Interviewer: The target is a KTSC domain-containing protein from Acinetobacter, with the sequence: MKVRVLKNTSYDIYDHVVKQHALIVGKEYEVLEISDSTFRLLNERKEPTLFEKNLFEITDPAISKNWIKQEYKDGEYYITPPEFLTHRYFFEEYFDGNPDIVQQFNNYLKSIQ

The starting minibinder is: MTEEEELFSKEAKARKRAQFIRQDIKKLSLIKEAATEENREEVQELLEKVVKEKKAELDEVVEMYPGHEKIKEIYVKMLDKLLEN

The two are predicted to dock like this:
Amino acid sequence: MKVRVLKNTSYDIYDHVVKQHALIVGKEYEVLEISDSTFRLLNERKEPTLFEKNLFEITDPAISKNWIKQEYKDGEYYITPPEFLTHRYFFEEYFDGNPDIVQQFNNYLKSIQ
Amino acid sequence: MTEEEELFSKEAKARKRAQFIRQDIKKLSLIKEAATEENREEVQELLEKVVKEKKAELDEVVEMYPGHEKIKEIYVKMLDKLLEN
């Protein structure tokens, strides 16, 4: 799935610092994970970051058939590559710097290039 | 909806909210690292305001799912460290 940024999310006063963490308006991004309210994608610092869906338009709706849907009773859901489900807190441990998780994520990125 | 199903939904919803808080902690860390002598007081004022807001959000995360108390403890320590010189 690919999405295009409709809105900028940067802070006014520190825009020059946070810009590299934000997305570029009009740019397409590959979606790494889908939920009922969010997309995960690589930001401009190459970090697998959550963003609200309302920032984007979908430009390619295709989803890989091997992605796993997890549904919750209150309408919440996730659609996730199985590679990110090898560990319960995959992205939390990624951001905490777990070297095995970071390596697994980087290997996944290489596999979809 | 069973109690177990409700608990899983609350866990997942609270977890997503905690992930956004963690991303905001990273942004604040980058802002702090970029501070200059000219804007140091502005940066400190921003950090104090947003740290207070994020701590309140972490309380809401634990209220929704008490099993995330350890996540709150870790992130509160990160937030407190942002206010140190």
């Amino acid at each position: 799935m690919k999405v295009r940024v409709l809105k900028n999310t940067s802070y006014d006063i520190y825009d020059h610092v946070v810009k590299q963490h934000a997305l570029i308006v009009g740019k397409e991004y590959e979606v790494l994970e889908i939920s009922d309210s969010t997309f995960r994608l690589l930001n401009e610092r190459k970090e697998p970051t959550l963003f609200e869906k309302n920032l984007f338009e979908i430009t390619d709706p295709a989803i890989s058939k091997n992605w796993i849907k997890q549904e919750y009773k209150d309408g919440e859901y996730y659609i996730t590559p199985p590679e990110f489900l090898t560990h319960r807190y995959f992205f939390e441990e990624y951001f905490d710097g777990n070297p095995d998780i970071v390596q697994q994520f980087n290997n996944y990125l290489k596999s979809i290039q | 909806m069973t109690e177990e199903e409700e608990l899983f939904s609350k866990e997942a919803k609270a977890r997503k909210r905690a992930q956004f808080i963690r991303q905001d902690i990273k942004k604040l860390s980058l802002i702090k690292e970029a501070a200059t002598e000219e804007n140091r007081e502005e940066v400190q004022e921003l950090l104090e305001k947003v740290v207070k807001e994020k701590k309140a959000e972490l309380d809401e995360v634990v209220e929704m799912y008490p099993g995330h108390e350890k996540i709150k403890e870790i992130y509160v320590k990160m937030l407190d460290k942002l206010l140190e010189n």

Designer: All structures and binding effects here are computed estimates that await experimental confirmation.

Interviewer: What is the binding consequence of L to Y at position 46 together with I to K at position 74?

Designer: Enhanced predicted binding, making this candidate the current lead. On binder helix 2, L46 only grazes target Y14, whereas tyrosine lies against target D12, I13 and Y14 and hydrogen-bonds to D12. On helix 3, I74 has no stable partner, while lysine forms a salt bridge with target D96. Either substitution could be responsible.

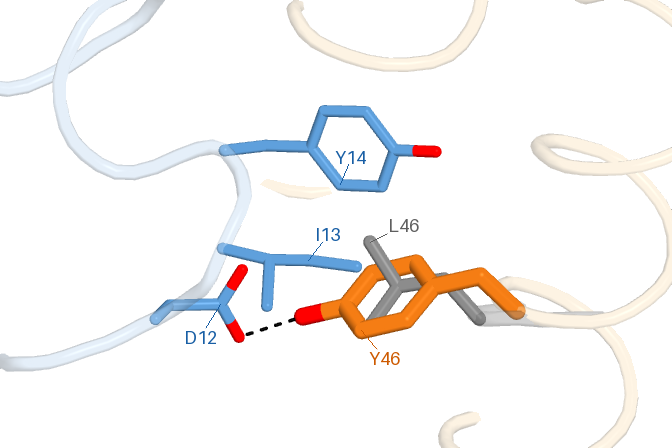
L to Y at position 46, with the old side chain gray, the new one orange, and target D12, I13 and Y14 blue. Only one of the repeated predictions is pictured each time, with dashes for its possible hydrogen bonds; only those that persist from model to model count as bonds in the text.

Interviewer: Where does E to Q at position 6 stand against the current lead?

Designer: About level in predicted binding, so the lead stays. Removing this helix 1 charge breaks a salt bridge with target K73, which appears dispensable.

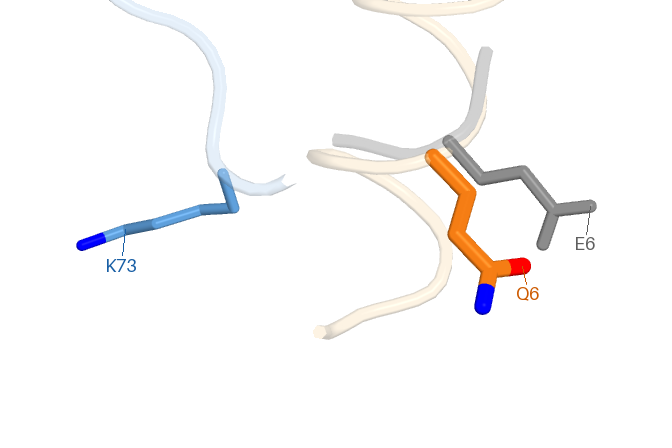
E to Q at position 6, beside target K73.

Interviewer: Any binding penalty from Q to I at position 23?

Designer: Yes, a predicted penalty, so Q23 stays. This helix 1 glutamine rests against target T49 and L50 and hydrogen-bonds to the L50 backbone. Isoleucine touches target T49 and F95 but has no polar group to make that bond, which probably explains the cost.

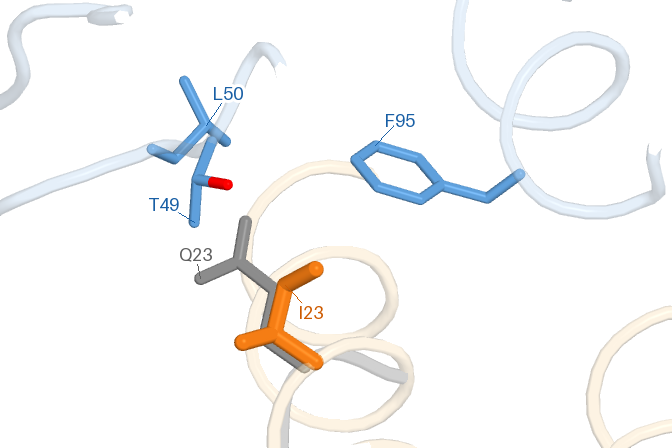
Q to I at position 23, with target T49, L50 and F95.

Interviewer: With F to H at position 20, does the candidate bind less or more avidly?

Designer: Far less avidly, by prediction, so F20 stays. From helix 1, phenylalanine nestles against target T38, L50 and F51, while histidine keeps only L50. A smaller, more polar ring seems poorly suited to this largely hydrophobic patch.

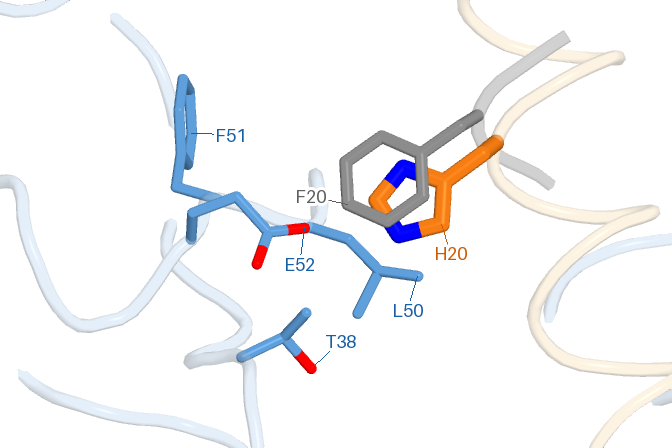
F to H at position 20, with target T38, L50, F51 and E52.

Interviewer: Is I to V at position 31 enhancing, neutral or detrimental for affinity?

Designer: Neutral as modelled, and not carried forward. On helix 1, the shorter valine keeps target Y14 but loses target V18, apparently leaving enough hydrophobic contact.

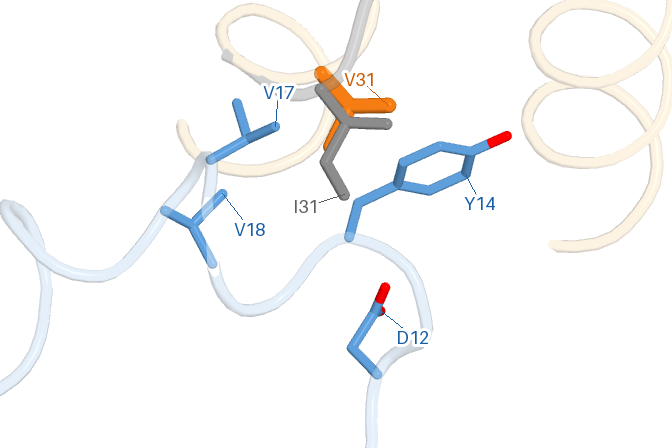
I to V at position 31, with target D12, Y14, V17 and V18.

Interviewer: Summarise what K to I at position 27 does to binding.

Designer: Predicted binding is essentially unaltered, so K27 stays. This helix 1 lysine already touches target V18, and isoleucine adds target H21 without evident benefit.

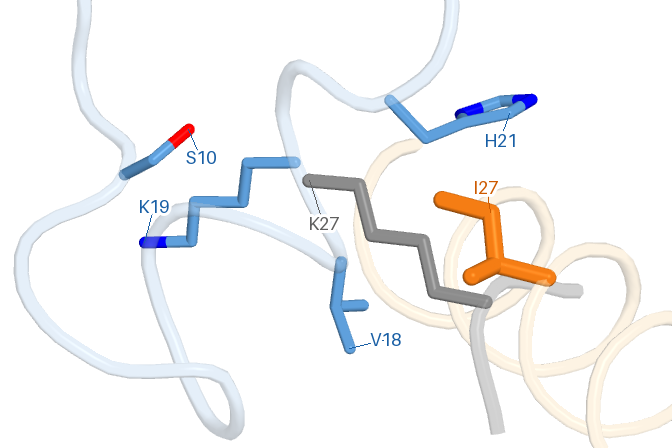
K to I at position 27, with target S10, V18, K19 and H21.

Interviewer: Where does F to R at position 8 place the candidate?

Designer: Ahead in predicted binding, and it becomes the current lead. Early in helix 1, arginine preserves phenylalanine's contact with target Y72 and adds a hydrogen bond to the target E71 backbone. Binder S9 also gains one to the target K73 backbone. Together these may secure the helix against that strand.

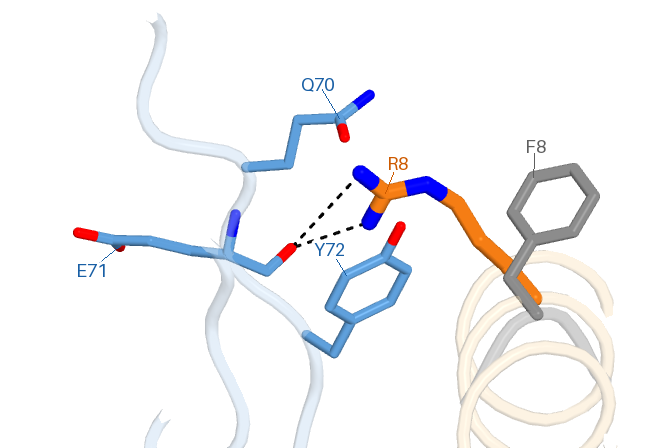
F to R at position 8, with target Q70, E71 and Y72.

Interviewer: Is there a penalty for Y to L at position 46?

Designer: None predicted, and no bonus either, so Y46 stays. Leucine touches target Y14 but gives up D12 and I13, including the hydrogen bond. That tolerance suggests K74 supplies most of the earlier paired gain.

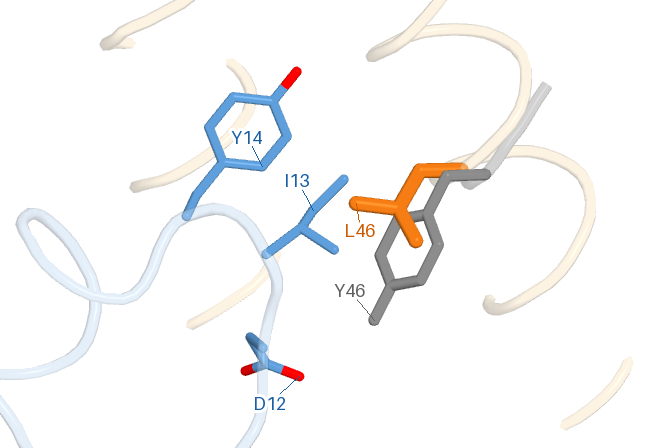
Y to L at position 46, with target D12, I13 and Y14.

Interviewer: Does K to S at position 16 make binding less or more avid?

Designer: About equally avid as computed, so K16 stays. This helix 1 lysine hydrogen-bonds to target S35 and S37, pairs with D36 and leans on Y78. Serine merely brushes target L50 and Y78. A new salt bridge from binder K13 to target E76 may compensate, but the contacts don't fully explain the tolerance.

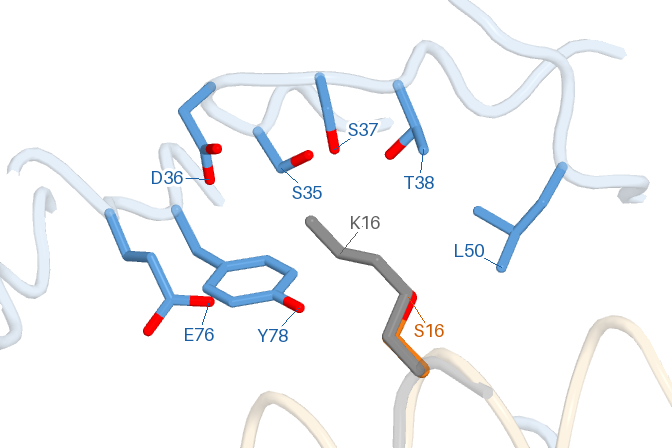
K to S at position 16, with target S35, D36, S37, T38, L50, E76 and Y78.

Interviewer: How would you classify R to E at position 8 with Y to K at position 46?

Designer: Neutral for predicted affinity, and neither is kept. Glutamate still touches target Y72 but loses the E71 bond, while lysine retains only target I13. So arginine's backbone bond seems inessential, at least in this pairing.

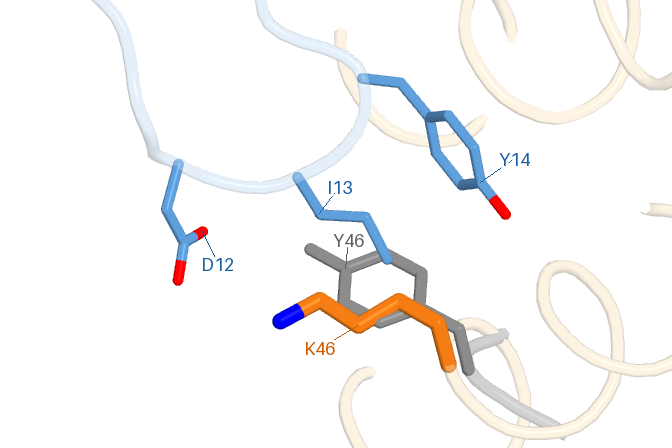
Y to K at position 46, with target D12, I13 and Y14.

Interviewer: What follows from M to E at position 1 with E to D at position 11?

Designer: Little change in expected binding, so the lead stands. The binder's terminal loop loses its contact with target K73. On helix 1, the shorter aspartate keeps the salt bridge to target R88 but drops the hydrogen bond to Y89.

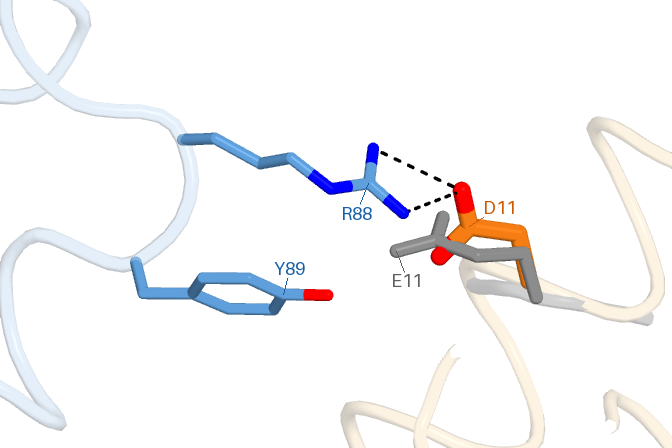
E to D at position 11, with target R88 and Y89.

Interviewer: How does A to S at position 14 compare with the current lead?

Designer: It is predicted to be ahead, and takes over as lead. Neither residue at this helix 1 site steadily touches the target. Elsewhere, target E92 trades binder R15 and Q19 for binder R22, and binder K13 pairs with target E76. The effect may be indirect, as the contacts give no clear cause.

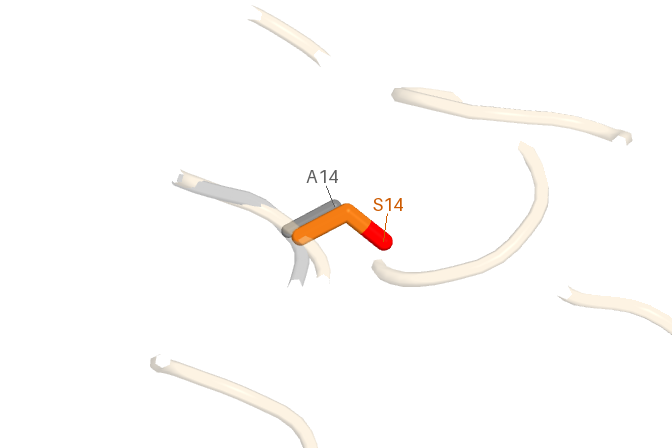
A to S at position 14, with no target residue close enough to be drawn.

Interviewer: Any binding cost from K to Y at position 16?

Designer: None computed, nor any gain, so K16 remains. Tyrosine exchanges lysine's polar links to target S35, D36 and S37 for a hydrogen bond to E33, and sits against target L50 and Y78. As with serine, the position appears permissive.

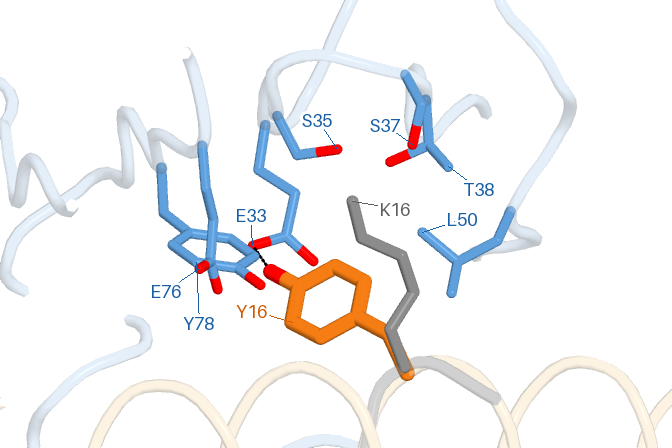
K to Y at position 16, with target E33, S35, S37, T38, L50, E76 and Y78.

Interviewer: Is binding less or more avid with R to A at position 8 and L to E at position 30?

Designer: Far less avid in the prediction, so both are dropped. Alanine keeps target Y72, but the backbone bonds to target E71 and K73 disappear. Further along helix 1, L30 skims target V17, V18, H21 and R45, whereas glutamate hydrogen-bonds to H21 and pairs with R45. Shrinking position 8 or partly burying a charge at 30 could be costly, and this candidate can't separate them.

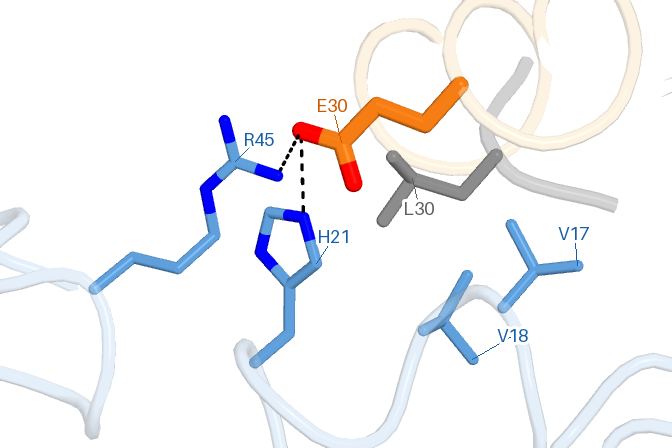
L to E at position 30, with target V17, V18, H21 and R45.

Interviewer: Classify K to Y at position 74: enhancing, neutral or detrimental?

Designer: Detrimental to predicted affinity, so K74 stays. Lysine forms salt bridges with target E92 and D96. Tyrosine touches and hydrogen-bonds to D96 but is uncharged, suggesting that this acidic patch prefers a positive partner.

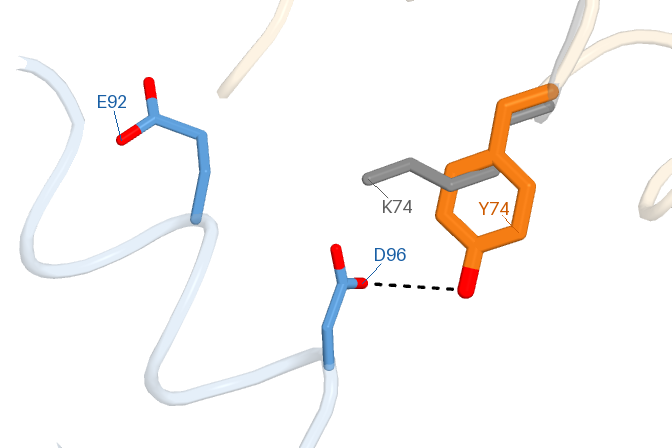
K to Y at position 74, with target E92 and D96.

Interviewer: Summarise the effect of M to Y at position 1 with E to L at position 42.

Designer: Reduced predicted binding, and neither is adopted. Tyrosine touches target K73 as methionine does, and position 42, on helix 2, only grazes target Y14 either way. Those contacts don't explain the drop, though binder R22 loses its bonds to target E92 and F95 while binder R15 regains E92.

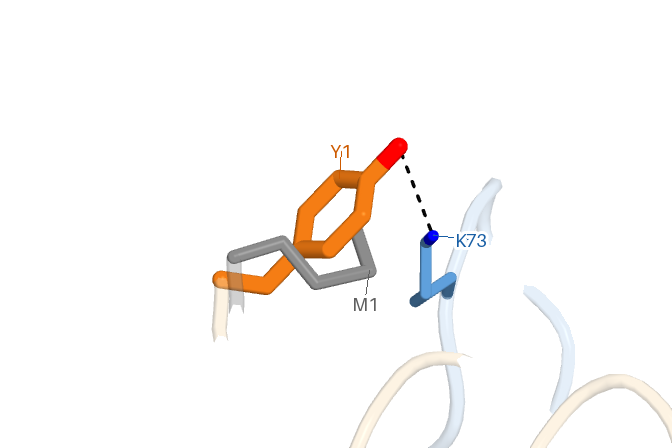
M to Y at position 1, beside target K73.

Interviewer: Where does K to L at position 27 with I to Q at position 71 stand?

Designer: Behind the current lead in modelled binding, so both are dropped. Leucine increases contact with target V18 and H21. On helix 3, glutamine loses isoleucine's hold on target Y89 and scarcely reaches E92. Since isoleucine at 27 is tolerated, position 71 is the likelier cause, though it isn't isolated.

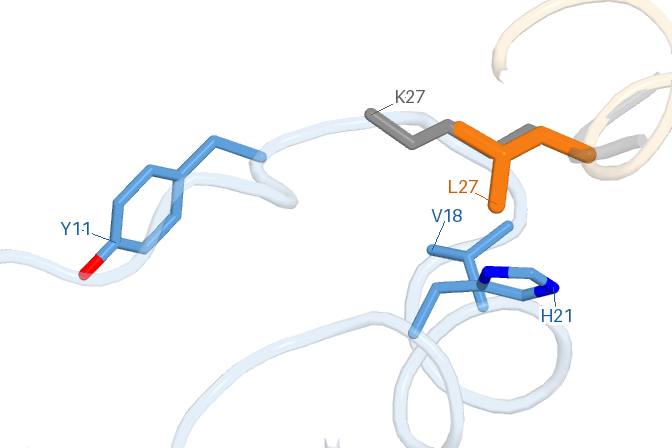
K to L at position 27, with target Y11, V18 and H21.

Interviewer: Which candidate is best overall?

Designer: The one combining F to R at position 8, A to S at position 14, L to Y at position 46 and I to K at position 74. It is predicted to bind far better than the start, with a confidently modelled interface.

Its sequence is: MTEEEELRSKEAKSRKRAQFIRQDIKKLSLIKEAATEENREEVQEYLEKVVKEKKAELDEVVEMYPGHEKIKEKYVKMLDKLLEN

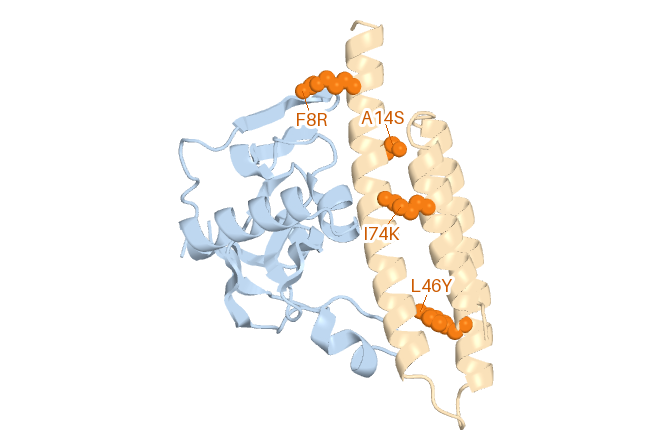
The final complex, with the target pale blue, the binder pale orange, and side chains that differ from the start as orange spheres.

Interviewer: What does this target want from a binder?

Designer: The predictions favor a helix 1 core with a hydrophobic ring at position 20 against target T38 and L50, and glutamine at 23 bonding to the target L50 backbone. On helix 3, they favor a positive charge at 74 facing target E92 and D96, and probably a hydrophobic residue at 71 against target Y89. Arginine beats phenylalanine at 8, although its charge seems unnecessary, and serine helps at 14 for unclear reasons. Binder positions 6, 16, 27, 31 and 46 tolerate the single substitutions tried.

They disfavor histidine at 20, isoleucine at 23 and tyrosine at 74. They also disfavor pairing alanine at 8 with glutamate at 30, tyrosine at 1 with leucine at 42, and leucine at 27 with glutamine at 71.